Shaping a minibinder against ribosomal protein L35Ae

This site on the eukaryotic ribosomal protein L35Ae poses a problem of mixed chemistry. Its strands and loops display aromatic and aliphatic side chains among positively charged ones, so a binder has to cover greasy surface without stranding polar groups away from water.

The target sequence: MATDRLYSKGRVLGYERAMRNQNPNTSLIQVEGVQTTKDAQFYLGKRIAYVYRAKREVNGSKIRVIWGRIARTHGTNGVVKARFRNNLPPKSFGASVRIVSSQGT

The starting design, a helical minibinder of 93 residues: ESKEELMEEFKNVAFEQAKKQGISAEDLAFIIILALQAYLKKNGGDDEKYDYYYSMIYAALGNEKKFMKFLKKFDKEDLEQALKIFKKELKLQ

Folding the sequences together gives this model.
Amino acid sequence: MATDRLYSKGRVLGYERAMRNQNPNTSLIQVEGVQTTKDAQFYLGKRIAYVYRAKREVNGSKIRVIWGRIARTHGTNGVVKARFRNNLPPKSFGASVRIVSSQGT
Amino acid sequence: ESKEELMEEFKNVAFEQAKKQGISAEDLAFIIILALQAYLKKNGGDDEKYDYYYSMIYAALGNEKKFMKFLKKFDKEDLEQALKIFKKELKLQ
């Protein structure tokens, strides 16, 4: 585990499902290199960022970020549930995210 | 070392050392905002301010003059701390 790194990478799998519907408030994230729930527990509470390119510039850049936090583990395969400040768009499925892994100390 | 010397070193790490390592501009901006995290928390940083700073840092990486102007916003102690963290992430001494 790279505990002294500032960030790890992950991939958006899709929205959480409830009954017959999906819940866009919660996205499922596969954390790179994490294959068990035990290892996924390290990431609970960590900040997560979805970085994307928009059409319009803000402060001279078209690059935008949606920040969120990892809320819970999901299943047994190292997937986690994350809640973002704004719901991720469906085009984010399969896209990379960045997870803050530093402890801030 | 003076604030100006810290700013110059920060610029050289961002534009020379990180480029040598093949770090993308997206990853580099992310590293820099995390290196500045203590400053952002101290100044009331929330997710909306993090979005703003990420966009501003990414734009500043396109131009050395903009990057130096961006660094002027921080006091010497914050720059020193951020540079130390930045260099550690890039495995520099």
């Amino acid at each position: 585990m790279a505990t002294d790194r500032l960030y790890s990478k992950g991939r958006v799998l899709g929205y959480e499902r409830a009954m017959r519907n999906q819940n866009p408030n919660t996205s499922l994230i596969q954390v790179e290199g994490v294959q068990t729930t035990k290892d996924a527990q390290f990431y609970l509470g960590k900040r997560i960022a979805y970085v994307y390119r928009a059409k319009r510039e803000v402060n001279g850049s078209k690059i935008r970020v949606i920040w969120g936090r990892i809320a819970r583990t999901h299943g047994t395969n190292g997937v986690v549930k994350a809640r973002f400040r704004n719901n991720l768009p469906p085009k984010s499925f399969g896209a990379s995210v960045r997870i803050v892994s530093s402890q801030g100390t | 070392e003076s604030k100006e010397e810290l700013m110059e070193e920060f610029k050289n790490v961002a534009f020379e050392q990180a480029k040598k390592q093949g770090i993308s501009a997206e990853d580099l901006a992310f590293i820099i905002i995390l290196a500045l995290q203590a400053y952002l928390k101290k100044n009331g940083g929330d997710d909306e301010k993090y979005d703003y700073y990420y966009s501003m840092i990414y734009a500043a990486l396109g131009n050395e003059k903009k990057f130096m102007k961006f660094l002027k916003k921080f006091d010497k102690e914050d720059l020193e701390q951020a540079l130390k963290i930045f260099k550690k992430e890039l495995k520099l001494q």

The binder meets the target with its second, third and fifth helices. Every structure here is computed, and every effect on binding is a judgment drawn from how a prediction model rates the interface, with nothing measured. Each mutant is made from, and compared with, the best design so far, called the incumbent.

Q: What are I to M at position 85 and E to D at position 89 likely to do to binding?

A: Likely nothing, so the incumbent stays. On helix 5, M85 only grazes the target's L6, where I85 rests against it. D89 keeps the hydrogen bond to that leucine's backbone and adds a salt bridge to target R5, while binder Y50 loses contact with target R47. Gains and losses may cancel.

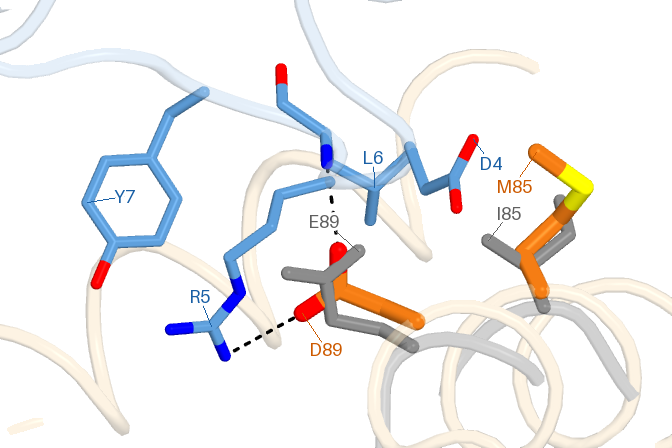
I to M at position 85 and E to D at position 89, with old side chains gray, new ones orange, and target D4, R5, L6 and Y7 blue. Dashes in these pictures mark polar contacts in a single prediction; the discussion ignores those that don't recur across predictions.

Q: Give me a call on D to L at position 51: keep, cut, or indifferent?

A: Cut; predicted binding worsens sharply. D51, on helix 3, hydrogen-bonds to the target's W67, and the mutant cannot be placed reliably on the target. A leucine side chain has no way to make that bond, which plausibly explains the loss.

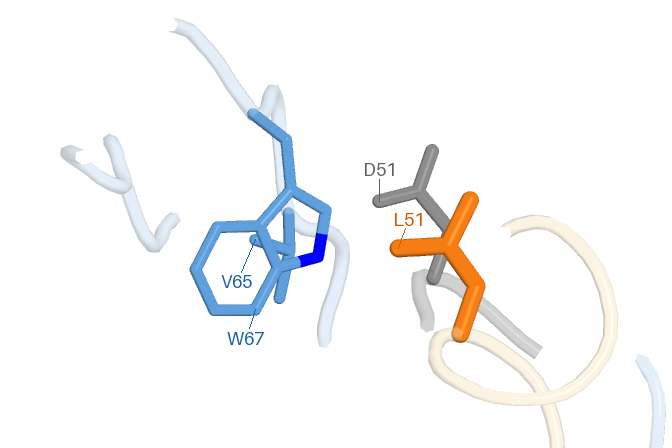
D to L at position 51, with target V65 and W67.

Q: With Y to L at position 54, does the binder hold the target more tightly than the incumbent does?

A: No, predicted binding is essentially unchanged, and tyrosine stays. Y54 on helix 3 spans the target's V51, I63 and V65, whereas leucine reaches only V65. New contacts from binder F30 to target V100 and from binder L34 to target Y7 may compensate.

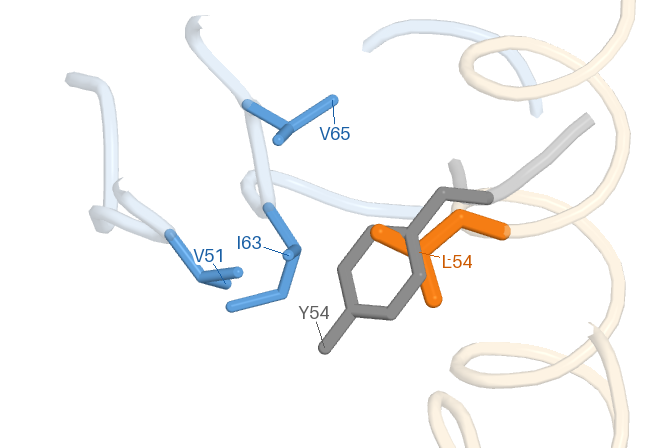
Y to L at position 54, with target V51, I63 and V65.

Q: What is the net effect of F to Y at position 30 together with D to A at position 51?

A: A large predicted loss, with no dependable binding arrangement. F30 on helix 2 nestles among the target's Y7, A49, W67 and R98, where tyrosine would have to fit an extra hydroxyl. Alanine cannot reproduce D51's hydrogen bond to target W67. Either substitution could be responsible.

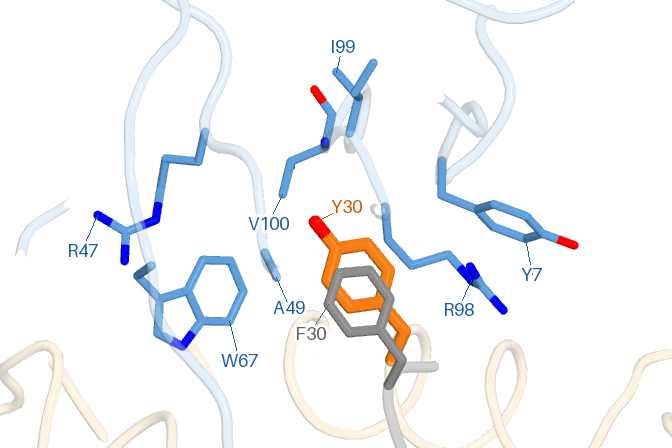
F to Y at position 30, with target residues including Y7, A49, W67 and R98.

Q: What's A to G at position 59 likely to do to binding?

A: Likely nothing, and alanine remains. A59 on helix 3 leans on G60 in a target loop, while glycine only skims G60 and S61. Binder F30 and Y58 pick up contacts with target V100 and S61, respectively. The methyl group seems dispensable.

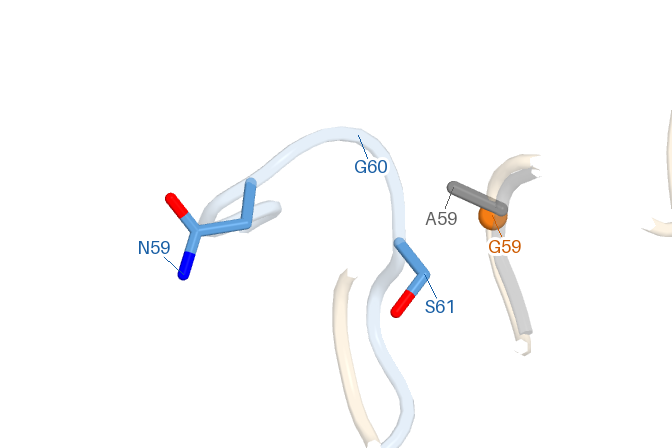
A to G at position 59, with target N59, G60 and S61.

Q: Keep, cut, or indifferent on M to F at position 56?

A: Indifferent; computed binding is flat, so the incumbent stands. Both side chains merely brush the target's N59 from helix 3, apparently leaving a ring little to cover. An added contact between binder L34 and target Y7 brings no evident benefit.

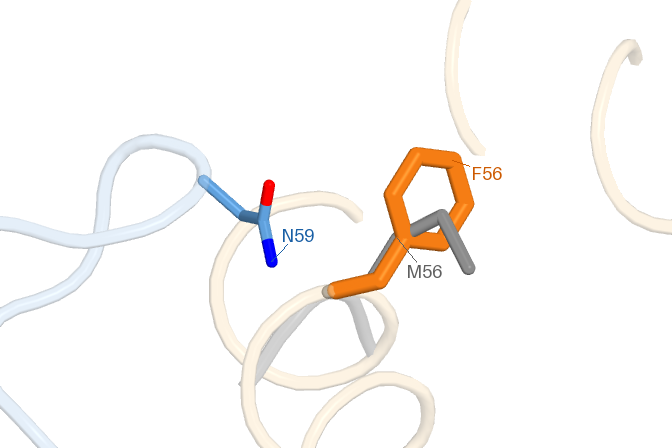
M to F at position 56, with target N59.

Q: Does the mutant with F to V at position 30 and D to E at position 47 bind more tightly than the incumbent?

A: No; binding is predicted to be weaker, and the mutant's placement is uncertain. Valine may be too short to replace F30's ring. D47 on helix 3 forms a salt bridge with the target's R47 and lies against its W67 and R85, a fit that the longer glutamate could disturb. The two effects cannot be separated.

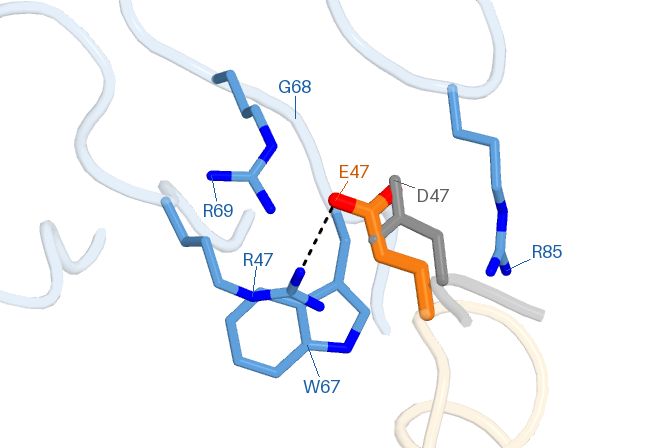
D to E at position 47, with target residues including R47, W67 and R85.

Q: What is the net effect on binding of Y to L at position 58?

A: A predicted net loss. Y58 on helix 3 lies against the target's I63, and with leucine no trustworthy complex emerges. Hydrophobic character alone seems insufficient here, so the ring's reach or its hydroxyl may matter.

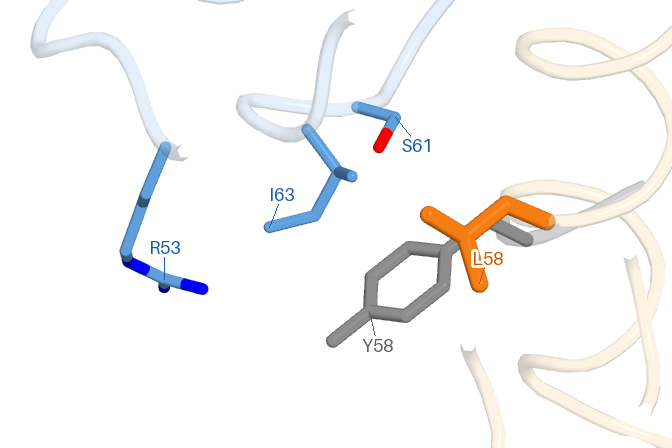
Y to L at position 58, with target R53, S61 and I63.

Q: What are F to M at position 30 and S to Q at position 55 likely to do to binding?

A: Likely enhance it, and this mutant becomes the incumbent. Flexible M30 retains the ring's contacts with the target's Y7, W67 and R98, though not A49. On helix 3, S55 hardly reaches the target, whereas the longer Q55 hydrogen-bonds to its N59.

Elsewhere, binder L34 meets target Y7, and binder D51 gains a salt bridge to target R85. Binder D47 trades its contact with target W67 for a backbone hydrogen bond with that same arginine. The new polar links may explain the gain, but neither substitution can be credited alone.

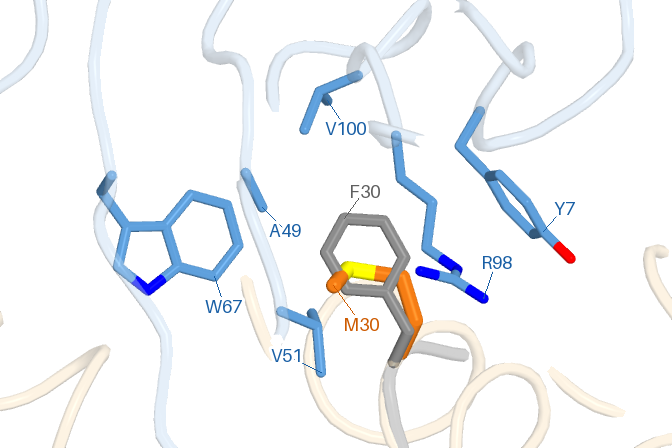
F to M at position 30, with target residues including Y7, A49, W67 and R98.

Q: Give me a call on I to L at position 31: keep, cut, or indifferent?

A: Cut; modelled binding worsens greatly. I31 on helix 2 sits against the target's Y7, and leucine touches both Y7 and L6. Meanwhile binder E89 loses the salt bridge it makes to target R5 in the incumbent. The different branching may unsettle this corner, although the contacts hardly explain so large a drop.

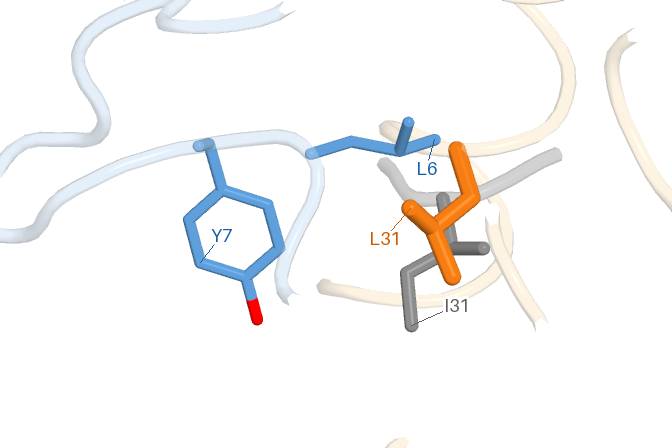
I to L at position 31, with target L6 and Y7.

Q: Does M to D at position 30 give tighter binding than the incumbent's?

A: No; binding is expected to be far weaker, and the mutant finds no convincing position. M30 lies against the target's Y7, W67 and R98. Despite the nearby arginine, taking a short, charged side chain out of water to sit among aromatic rings is probably costly.

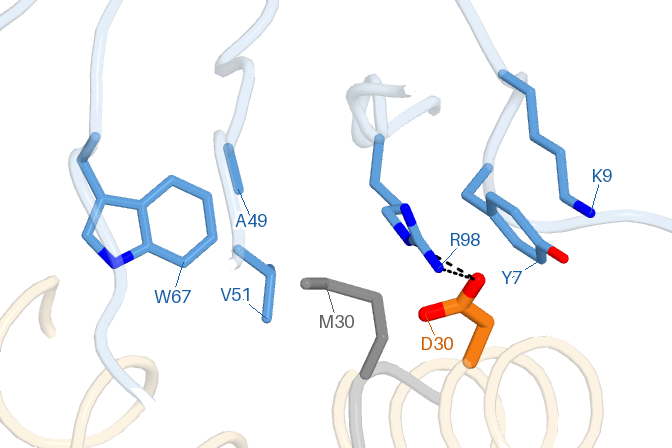
M to D at position 30, with target residues including Y7, W67 and R98.

Q: What is the net effect when the incumbent takes D to P at position 27?

A: A large loss in predicted binding, with the complex left uncertain. D27 forms salt bridges with the target's K9 and R98. Proline removes the charge and may also distort helix 2, and either could account for the result.

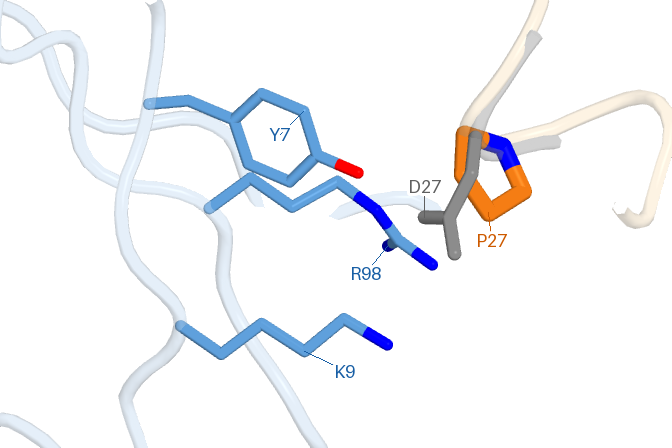
D to P at position 27, with the mutant laid onto the earlier design's pose beside target Y7, K9 and R98.

Q: What are E to K at position 26 and E to A at position 48 likely to do to binding?

A: Likely diminish it severely. In the incumbent, E26 on helix 2 forms a salt bridge with the target's R53, while lysine instead rests on target V51. Position 48 on helix 3 only grazes target R85 either way, and binder L34 loses touch with target Y7. Charge reversal is the likelier cause, though it is not tested alone.

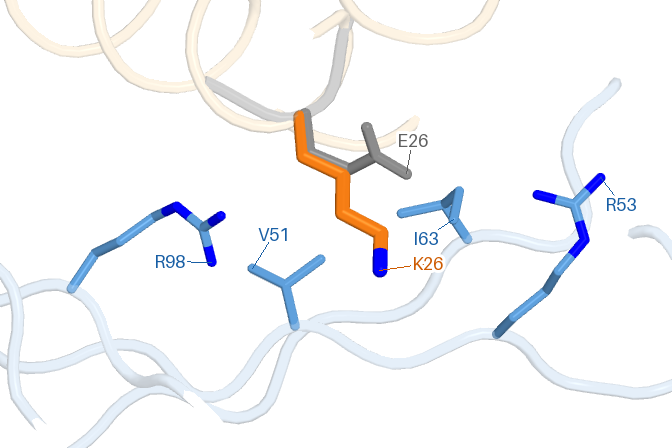
E to K at position 26, with target V51, R53, I63 and R98.

Q: Keep, cut, or indifferent on E to I at position 89?

A: Cut; computed binding falls steeply. E89 lies along the target's R5 and L6, pairing with the arginine's charge and hydrogen-bonding to the leucine's backbone. Isoleucine keeps only nonpolar contact with L6, and binder I85 slips off that residue. Extra contacts at binder M30 and L34 apparently cannot replace the polar links.

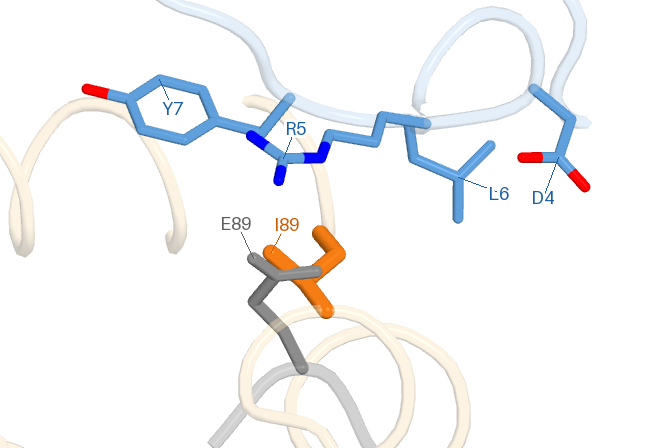
E to I at position 89, with target D4, R5, L6 and Y7.

Q: With I to V at position 31 and Y to L at position 50, does the mutant bind more tightly than the incumbent?

A: No; predicted binding is much weaker. Yet V31 still meets the target's Y7, L50 on helix 3 retains tyrosine's contacts with target R47 and W67, and binder E26 gains one with target V51. These contacts do not explain the loss. The smaller side chains may simply fill the space less well.

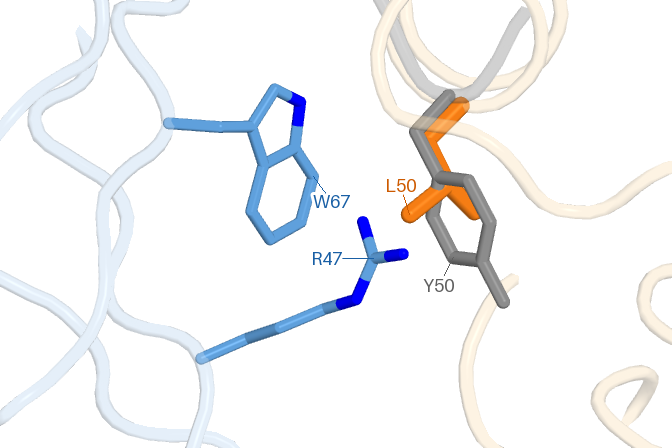
Y to L at position 50, with target R47 and W67.

Q: What is the net effect on binding of L to A at position 92?

A: A predicted net gain, and A92 joins M30 and Q55 in the incumbent. L92, near the end of helix 5, has no consistent contact with the target, and alanine only just reaches its R5. Removing bulk might let the helix settle, but the contacts offer no clear reason.

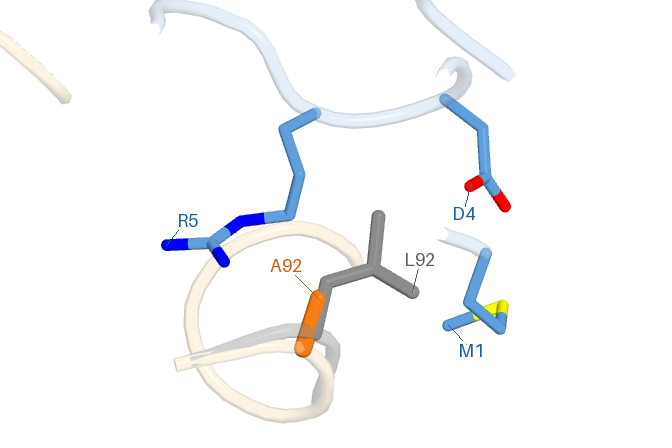
L to A at position 92, with target M1, D4 and R5.

Q: What's I to K at position 31 likely to do to binding?

A: Likely diminish it. Lysine gives up isoleucine's contact with the target's Y7 and brings a positive charge close to its R5. Repulsion and lost packing probably outweigh the new polar links from binder D27, Q37 and E48 to target Y7, S102 and R85, respectively.

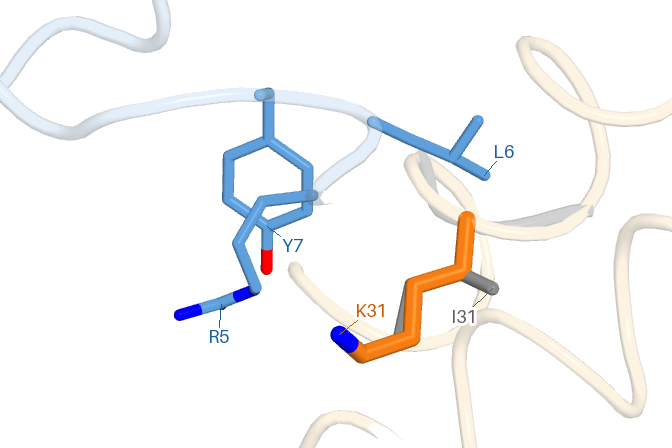
I to K at position 31, with target R5, L6 and Y7.

Q: Give me a call on E to W at position 89: keep, cut, or indifferent?

A: Cut; binding is expected to be far worse. Tryptophan touches the target's L6 but forfeits the hydrogen bond to its backbone and the salt bridge to target R5. Binder D27, M30 and D51 gain contacts without rescuing the mutant. As with isoleucine here, nonpolar surface seems a poor substitute for a carboxylate.

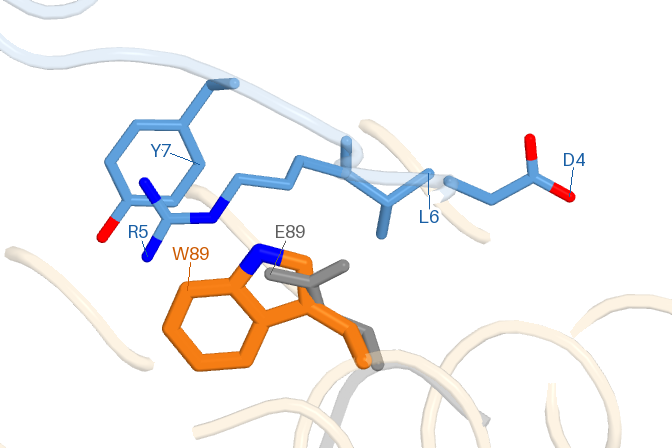
E to W at position 89, with target D4, R5, L6 and Y7.

Q: Does the mutant with D to S at position 51 bind more tightly than the incumbent?

A: Yes, it is predicted to bind more tightly, and it becomes the incumbent. Serine loses aspartate's salt bridge to the target's R85, but keeps the hydrogen bond to target W67 and adds one to the backbone of target V65. Binder D47 returns to W67 and gives up its backbone hydrogen bond with R85. A hydroxyl can both donate and accept, and the earlier leucine and alanine mutants are consistent with hydrogen bonding mattering more here than charge.

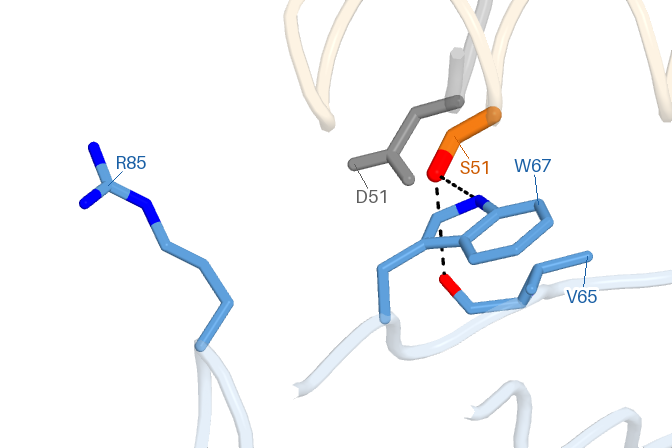
D to S at position 51, with target V65, W67 and R85.

The best design overall carries F to M at position 30, D to S at position 51, S to Q at position 55 and L to A at position 92. Its interface is modelled with confidence, and its predicted binding is far better than the starting design's.

The final sequence: ESKEELMEEFKNVAFEQAKKQGISAEDLAMIIILALQAYLKKNGGDDEKYSYYYQMIYAALGNEKKFMKFLKKFDKEDLEQALKIFKKELKAQ

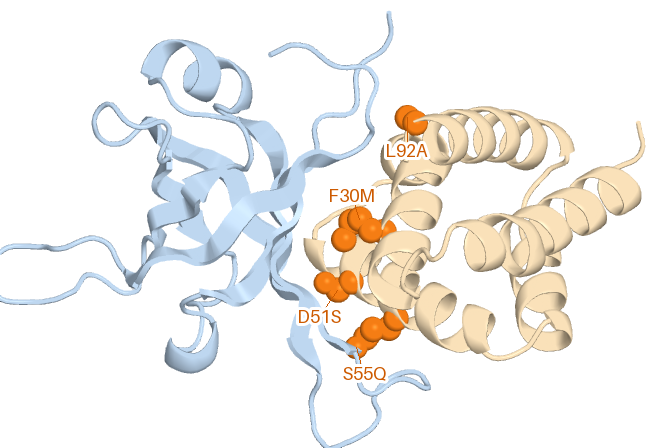
The whole final complex, with the target pale blue, the binder pale orange and the side chains that differ from the start as orange spheres.

The predictions favor a binder that surrounds nonpolar contacts with well-placed acids. Binder D27 pairs with target K9 and R98, binder D47 with target R47, and binder E89 with target R5 and the backbone of L6. Aspartate also appears workable at position 89. Between these anchors, the binder's M30, I31, L34 and I85 cover the target's L6, Y7, W67 and V100. Position 30 suits a sizeable nonpolar side chain, and position 31 prefers isoleucine among those tried.

Along helix 3, the predictions favor a small hydrogen-bonding residue at position 51, facing target V65 and W67. Binder Q55 bonds to target N59 and the backbone of I63, though its benefit is seen only together with M30. Tyrosine is worth retaining at position 58, where it ends up touching target I63 and hydrogen-bonding to target R53, and perhaps at position 50. Binder positions 54, 56 and 59 tolerate the substitutions tried, and alanine is preferred to leucine at 92.

The predictions argue against placing positive charge near the target's arginines, putting an acid at position 30 or a proline at 27, and replacing the polar side chains at 51 or 89 with greasy ones.